Substitutions in a minibinder against human Hikeshi

The target was human Protein Hikeshi (HIKESHI).

Target sequence: MFGCLVAGRLVQTAAQQVAEDKFVFDLPDYESINHVVVFMLGTIPFPEGMGGSVYFSYPDSNGMPVWQLLGFVTNGKPSAIFKISGLKSGEGSQHPFGAMNIVRTPSVAQIGISVELLDSMAQQTPVGNAAVSSVDSFTQFTQKMLDNFYNFASSFAVSQAQMTPSPSEMFIPANVVLKWYENFQRRLAQNPLFW

Starting binder sequence: SPIQEEFEKLMERAEYYFEFAERYYEAGDKEWALLFFEFAARLFRKAAELAKKNNDPESYKEAIEYAEEAQKYAEEIQKELEK

All structures and binding outcomes here were predicted by computation, and none came from an experiment.

Trial 1 made Glu6Leu, Gly28Leu and Phe36Leu in the starting binder, the first reference. For predicted binding, the set was strongly detrimental. Binder Phe36, on helix 2, had rested against target Phe72, whereas Gly28 in the loop had only grazed target Val135 and Glu6 on helix 1 had no stable partner. The variant could not be placed reliably on the target. Losing the ring at position 36 was a plausible cause, though the three effects could not be separated.

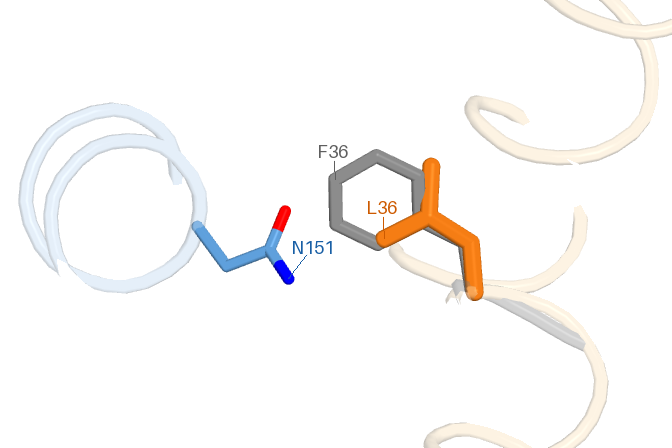
Phe36Leu near target Asn151, with the old binder overlaid on the new pose, the old side chain in gray, the new in orange and the target residue in blue. Only one of the repeated predictions is pictured each time, with dashes for its possible hydrogen bonds; the text goes by what most predictions agree on, which may be fewer bonds.

Trial 2 combined Tyr16Gln, Glu31Ser, Leu35Tyr and Leu43Met. This variant showed much poorer predicted binding and was dropped. In the reference, binder Glu31 formed a salt bridge with target Lys77, Leu35 lay against target Phe72 and Thr74, Leu43 met target Ala122 and Gln123, and Tyr16 brushed target Thr125. Three contacts from helix 2 were thus altered at once, and no dependable pose remained to show which mattered.

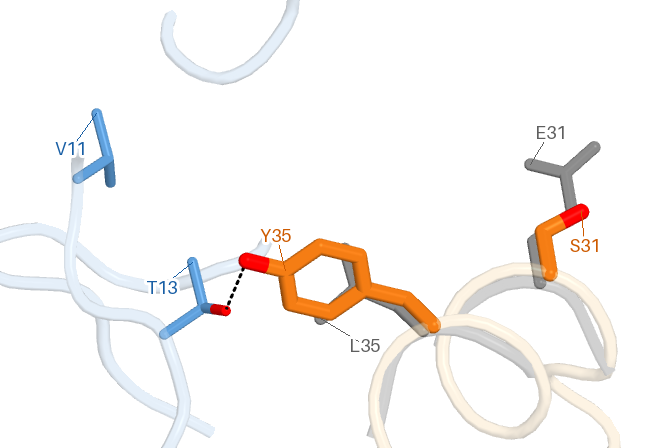
Leu35Tyr and Glu31Ser with target Val11 and Thr13, the old binder overlaid on the new pose.

Trial 3 introduced Phe20Trp, Arg23Lys, Ala27Tyr and Trp32Tyr. Under these substitutions, predicted affinity moved sharply upward. Binder Trp32 had lain against target Lys77, Ala80, Phe82 and Ala131. Tyrosine kept the Lys77 contact and added a hydrogen bond to the backbone of target Phe72, a role suited to a ring tipped with a hydroxyl. On helix 1, Tyr27 packed against target Val135, which alanine had hardly reached, Trp20 grazed target Ala131, and position 23 still had no regular partner. The salt bridge from binder Glu31 was lost. Either new tyrosine could have driven the gain, and all four substitutions entered the reference.

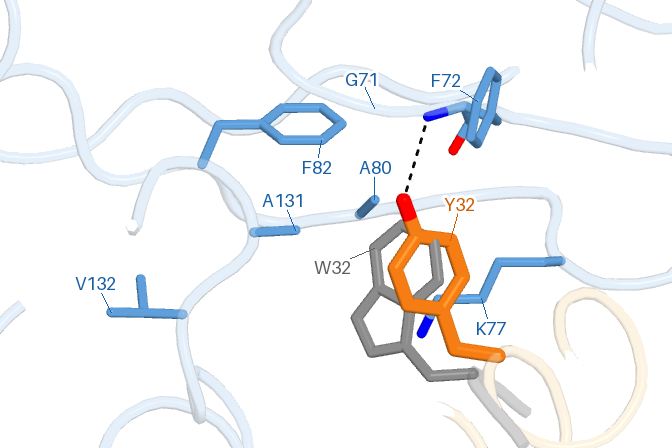
Trp32Tyr among target Gly71, Phe72, Lys77, Ala80, Phe82, Ala131 and Val132.

Trial 4 made Tyr27Leu, Phe36Tyr and Leu43Ile. For modelled binding, the combination was highly detrimental, and the reference stood. Binder positions 36 and 43 kept their respective contacts with target Phe72 and Ala122. Leu27, however, gave up the packing against target Val135 and only skimmed Asp136, suggesting that leucine was too small to cover this target loop.

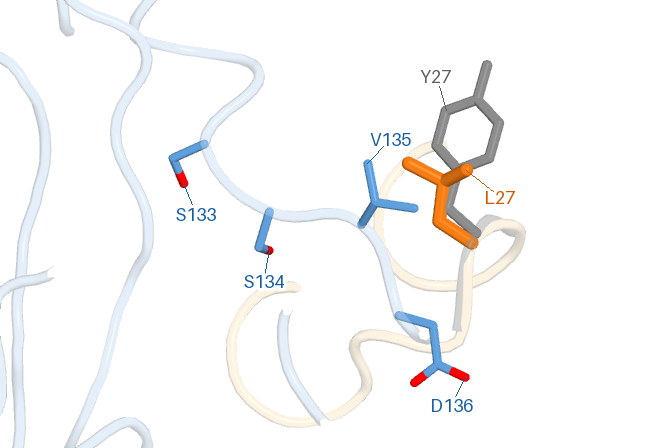
Tyr27Leu beside target Ser133, Ser134, Val135 and Asp136.

Trial 5 paired Tyr17Gln with Tyr27Leu. The variant showed far poorer computed binding and was discarded. Binder Tyr17, on helix 1, had touched target Phe72, Ala122, Thr125 and Pro126 while hydrogen bonding to the backbone of Gln124. Removing this ring along with the one against target Val135 probably stripped helix 1 of two supports, and no reliable pose was found.

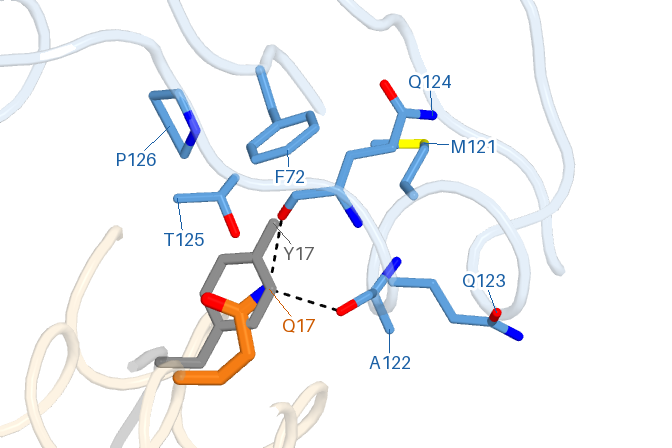
Tyr17Gln with target Phe72 and Met121 through Pro126.

Trial 6 introduced Tyr16Trp, Glu26Asp and Tyr27Trp. With these, the binder's expected affinity rose. Trp27 spread across target Ala131, Val132 and Ser133, whereas tyrosine had met Val135. Binder Trp16 kept the existing contacts with target Thr125 and Pro126, position 26 had no lasting contact either way, and binder Arg42 lost its packing against target Leu118. A broad indole lying along the target loop seemed the likeliest explanation, although it was not tested alone. All three substitutions were carried forward.

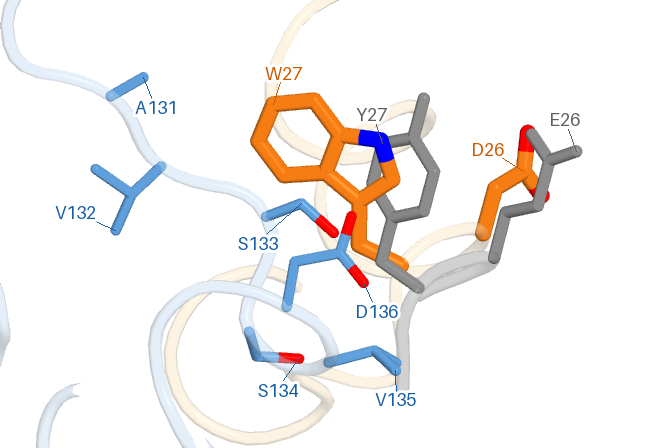
Tyr27Trp and Glu26Asp with target Ala131 through Asp136.

Trial 7 tested Glu31Ser alone. For predicted binding, it was detrimental. Binder Glu31 had leaned on target Gly76 and Lys77, and serine kept the Lys77 contact while hydrogen bonding to the Gly76 backbone. Elsewhere, binder Trp20 and Tyr24 gained contacts, but Arg13 lost its hold on target Gln123 and Thr125, and Tyr17 left target Ala122. The new bond apparently did not repay those losses, or perhaps the removal of a negative charge beside the lysine. Glu31 stayed.

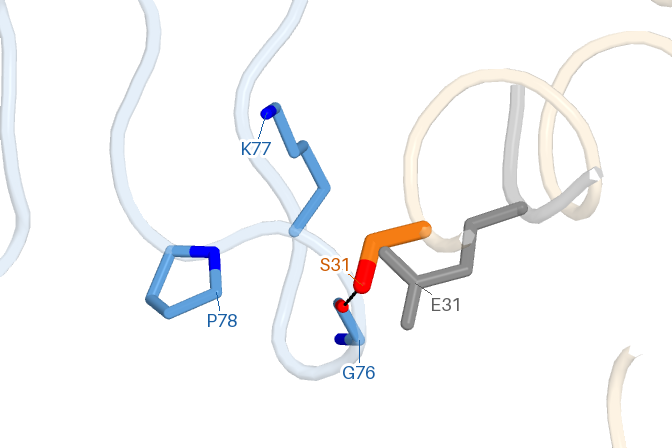
Glu31Ser beside target Gly76, Lys77 and Pro78.

Trial 8 combined Leu10Met, Tyr17His and Phe36Tyr. The variant showed essentially unchanged predicted binding and was not adopted. Binder His17 traded the wide packing of tyrosine for hydrogen bonding to the target backbone at Ala122 as well as Gln124. Tyr36 stayed against target Phe72, and neither side chain at binder position 10 engaged the target consistently. Gains and losses may have roughly cancelled.

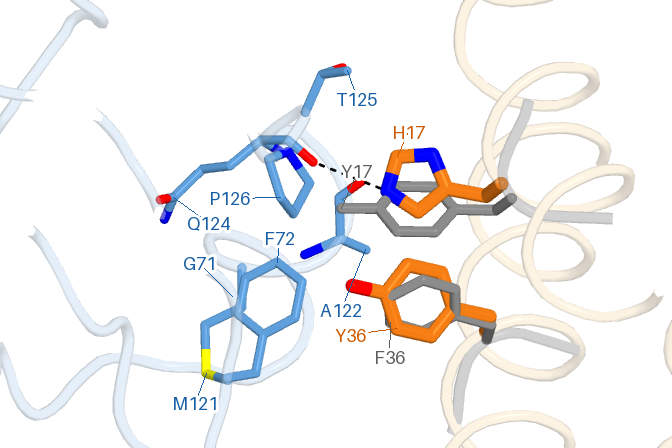
Tyr17His and Phe36Tyr with target Gly71, Phe72, Met121, Ala122 and Gln124 through Pro126.

Trial 9 tested Tyr17Ile. Under this substitution, modelled affinity fell steeply, and the reference was kept. No trustworthy pose emerged. Isoleucine is hydrophobic, but has neither a flat ring nor a side-chain donor for the backbone of target Gln124, so hydrophobicity alone appeared insufficient at binder position 17.

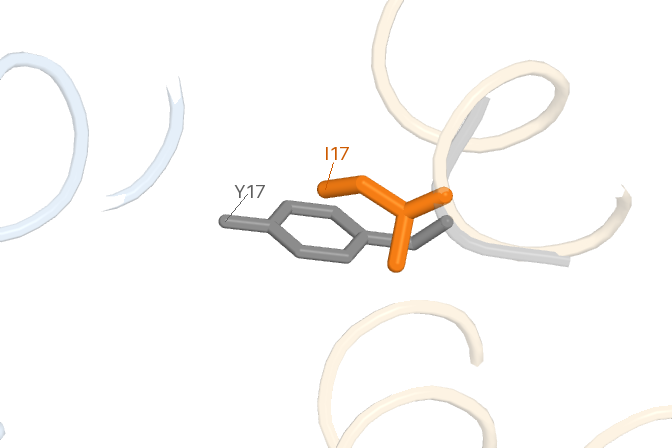
Tyr17Ile, with the old binder overlaid on the new pose and no target residue near enough to draw.

Trial 10 made Trp16Arg, Asp26Glu and Trp27Leu. For computed binding, these were severely detrimental, and none was retained. Binder Arg16 held target Thr125 but lost Pro126, while Leu27 only brushed Ser133 in the target stretch that tryptophan had covered. Binder position 26 remained without a partner. The loss of either aromatic surface could have contributed.

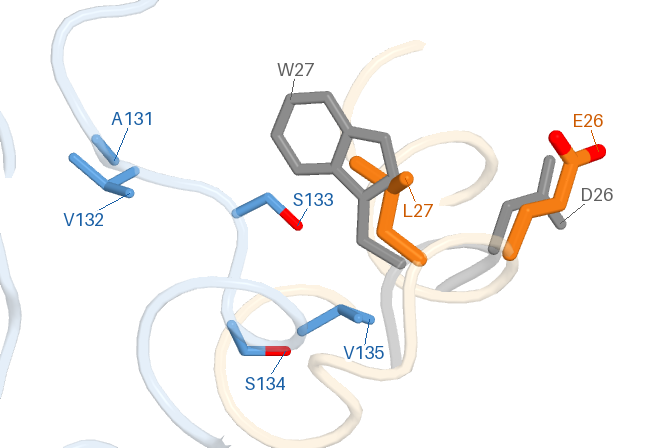
Trp27Leu and Asp26Glu with target Ala131 through Val135.

Trial 11 paired Tyr17His with Phe36Tyr. This variant showed slightly better predicted binding and became the reference. Binder His17 again bonded to the backbone of target Ala122 and Gln124, where a compact polar ring could suit the passage from helix to loop, and Tyr36 remained on target Phe72. Binder Trp20, Tyr32 and Leu43 gained contacts with target Gly128, Ala80 and Gln123, respectively. Unlike in trial 8, Leu10 was unchanged and binder Arg13 stayed against target Thr125, which might explain the small difference. Neither substitution could be credited separately.

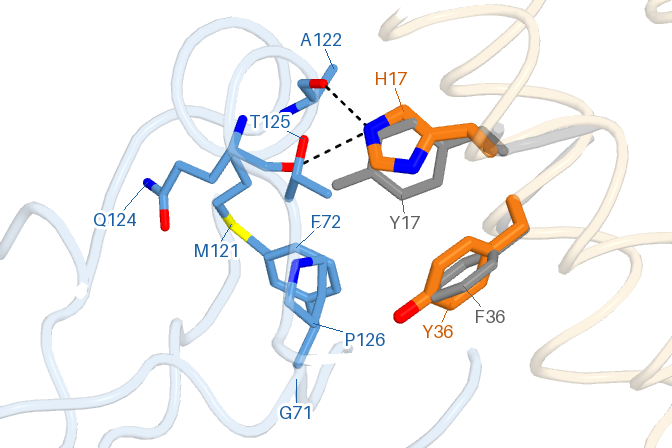
Tyr17His and Phe36Tyr among target Gly71, Phe72, Met121, Ala122 and Gln124 through Pro126.

Trial 12 introduced Asp26Glu, Trp27Leu and Tyr36Phe. Under this set, predicted affinity moved far downward, leaving the reference in place. Binder Trp27 had covered target Ala131 through Ser133 and made a backbone hydrogen bond to Ser134, but leucine managed only a glancing contact with Ser134. Binder Phe36 still met target Phe72, and Glu26 had no steady partner. Every variant containing Leu27 had fared much worse, which implicated it, although it never appeared alone.

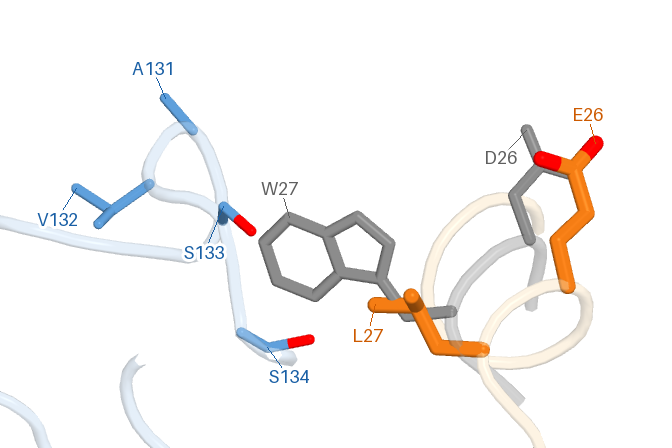
Trp27Leu and Asp26Glu with target Ala131 through Ser134.

Trial 13 made Tyr32Ile and Phe39Ile on helix 2. For expected binding, the pair was strongly detrimental and was set aside. Binder Tyr32 had bonded to the backbone of target Phe72 and packed against Phe72, Lys77 and Ala80. Binder Phe39 had occupied a hydrophobic patch formed by target Phe72, Leu118, Met121 and Ala122. The shorter, branched isoleucines probably could not span these surfaces, though there was no reliable pose to confirm it.

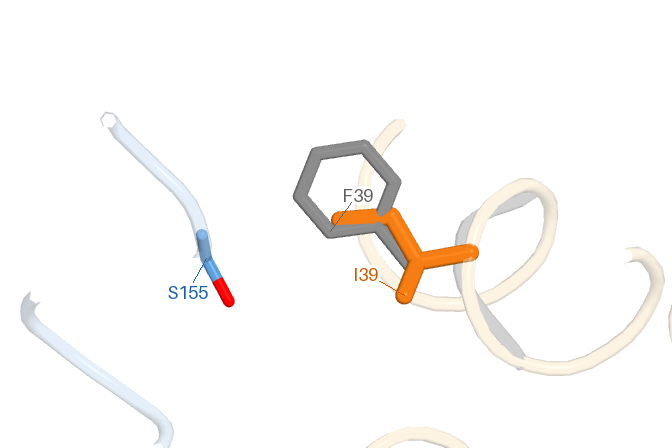
Phe39Ile near target Ser155, the old binder overlaid on the new pose.

Trial 14 tested Lys23Arg. The variant showed about the same modelled binding, so Lys23 remained. Neither side chain made lasting contact with the target, and both are positively charged, consistent with a tolerant position. Binder Glu31 lost its contact with target Gly76 at no evident cost.

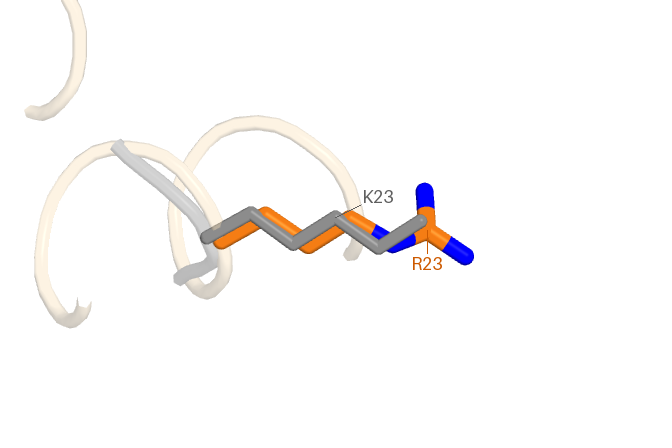
Lys23Arg, with no target residue near enough to draw.

Trial 15 tested Trp16Tyr. Under this substitution, predicted affinity edged upward, and it was kept. Tryptophan had packed against target Thr125 and Pro126, whereas tyrosine retained Thr125 and hydrogen bonded to the Pro126 backbone. Binder Arg13 also gained a hydrogen bond to target Gln123. These polar contacts may have slightly outweighed the loss of ring area.

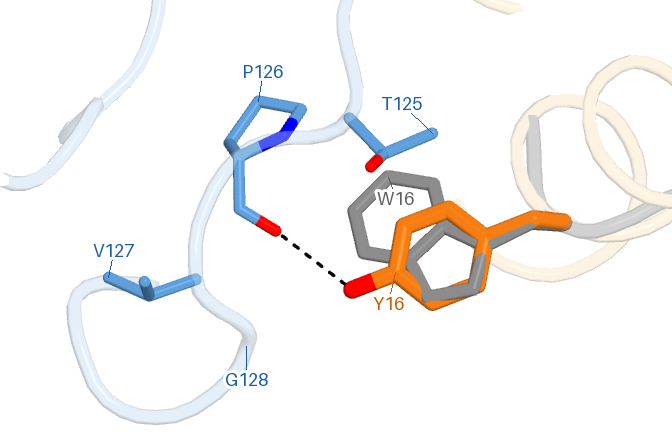
Trp16Tyr beside target Thr125, Pro126, Val127 and Gly128.

The trial 15 variant was the best overall and was predicted to bind far better than the start. Its net substitutions were Tyr17His, Phe20Trp, Arg23Lys, Glu26Asp, Ala27Trp, Trp32Tyr and Phe36Tyr.

Final binder sequence: SPIQEEFEKLMERAEYHFEWAEKYYDWGDKEYALLYFEFAARLFRKAAELAKKNNDPESYKEAIEYAEEAQKYAEEIQKELEK

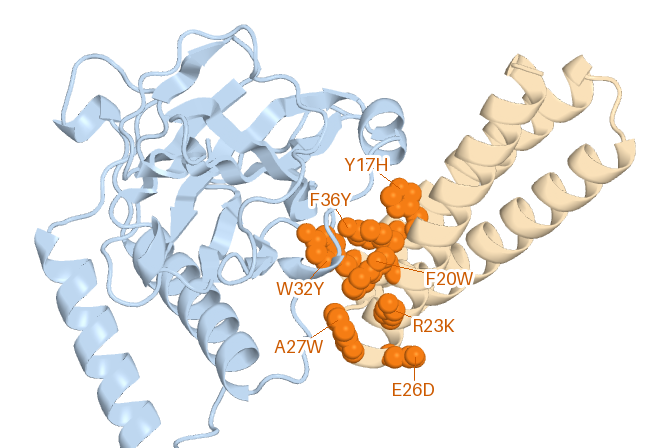
The final complex, with the target in pale blue, the binder in pale orange and side chains differing from the start as orange spheres.

Against Hikeshi, the predictions favored aromatic side chains, often ones that could also hydrogen bond to the target backbone. On binder helix 1, that meant a large ring at 27, preferably tryptophan, along target Ala131 through Ser134, histidine or tyrosine at 17 for the backbone near target Gln124, and, narrowly, tyrosine over tryptophan at 16. On helix 2, the favored designs surrounded target Phe72 with Tyr32, Leu35, an aromatic residue at 36 and Phe39, though these were never varied singly. Glutamate was preferred to serine at binder position 31, and in the final model binder Asp29 and Arg42 formed salt bridges with target Lys77 and Asp119, respectively. Binder position 23 accepted lysine or arginine. The predictions most consistently disfavored designs that replaced interface rings with leucine or isoleucine, most clearly at binder positions 17 and 27.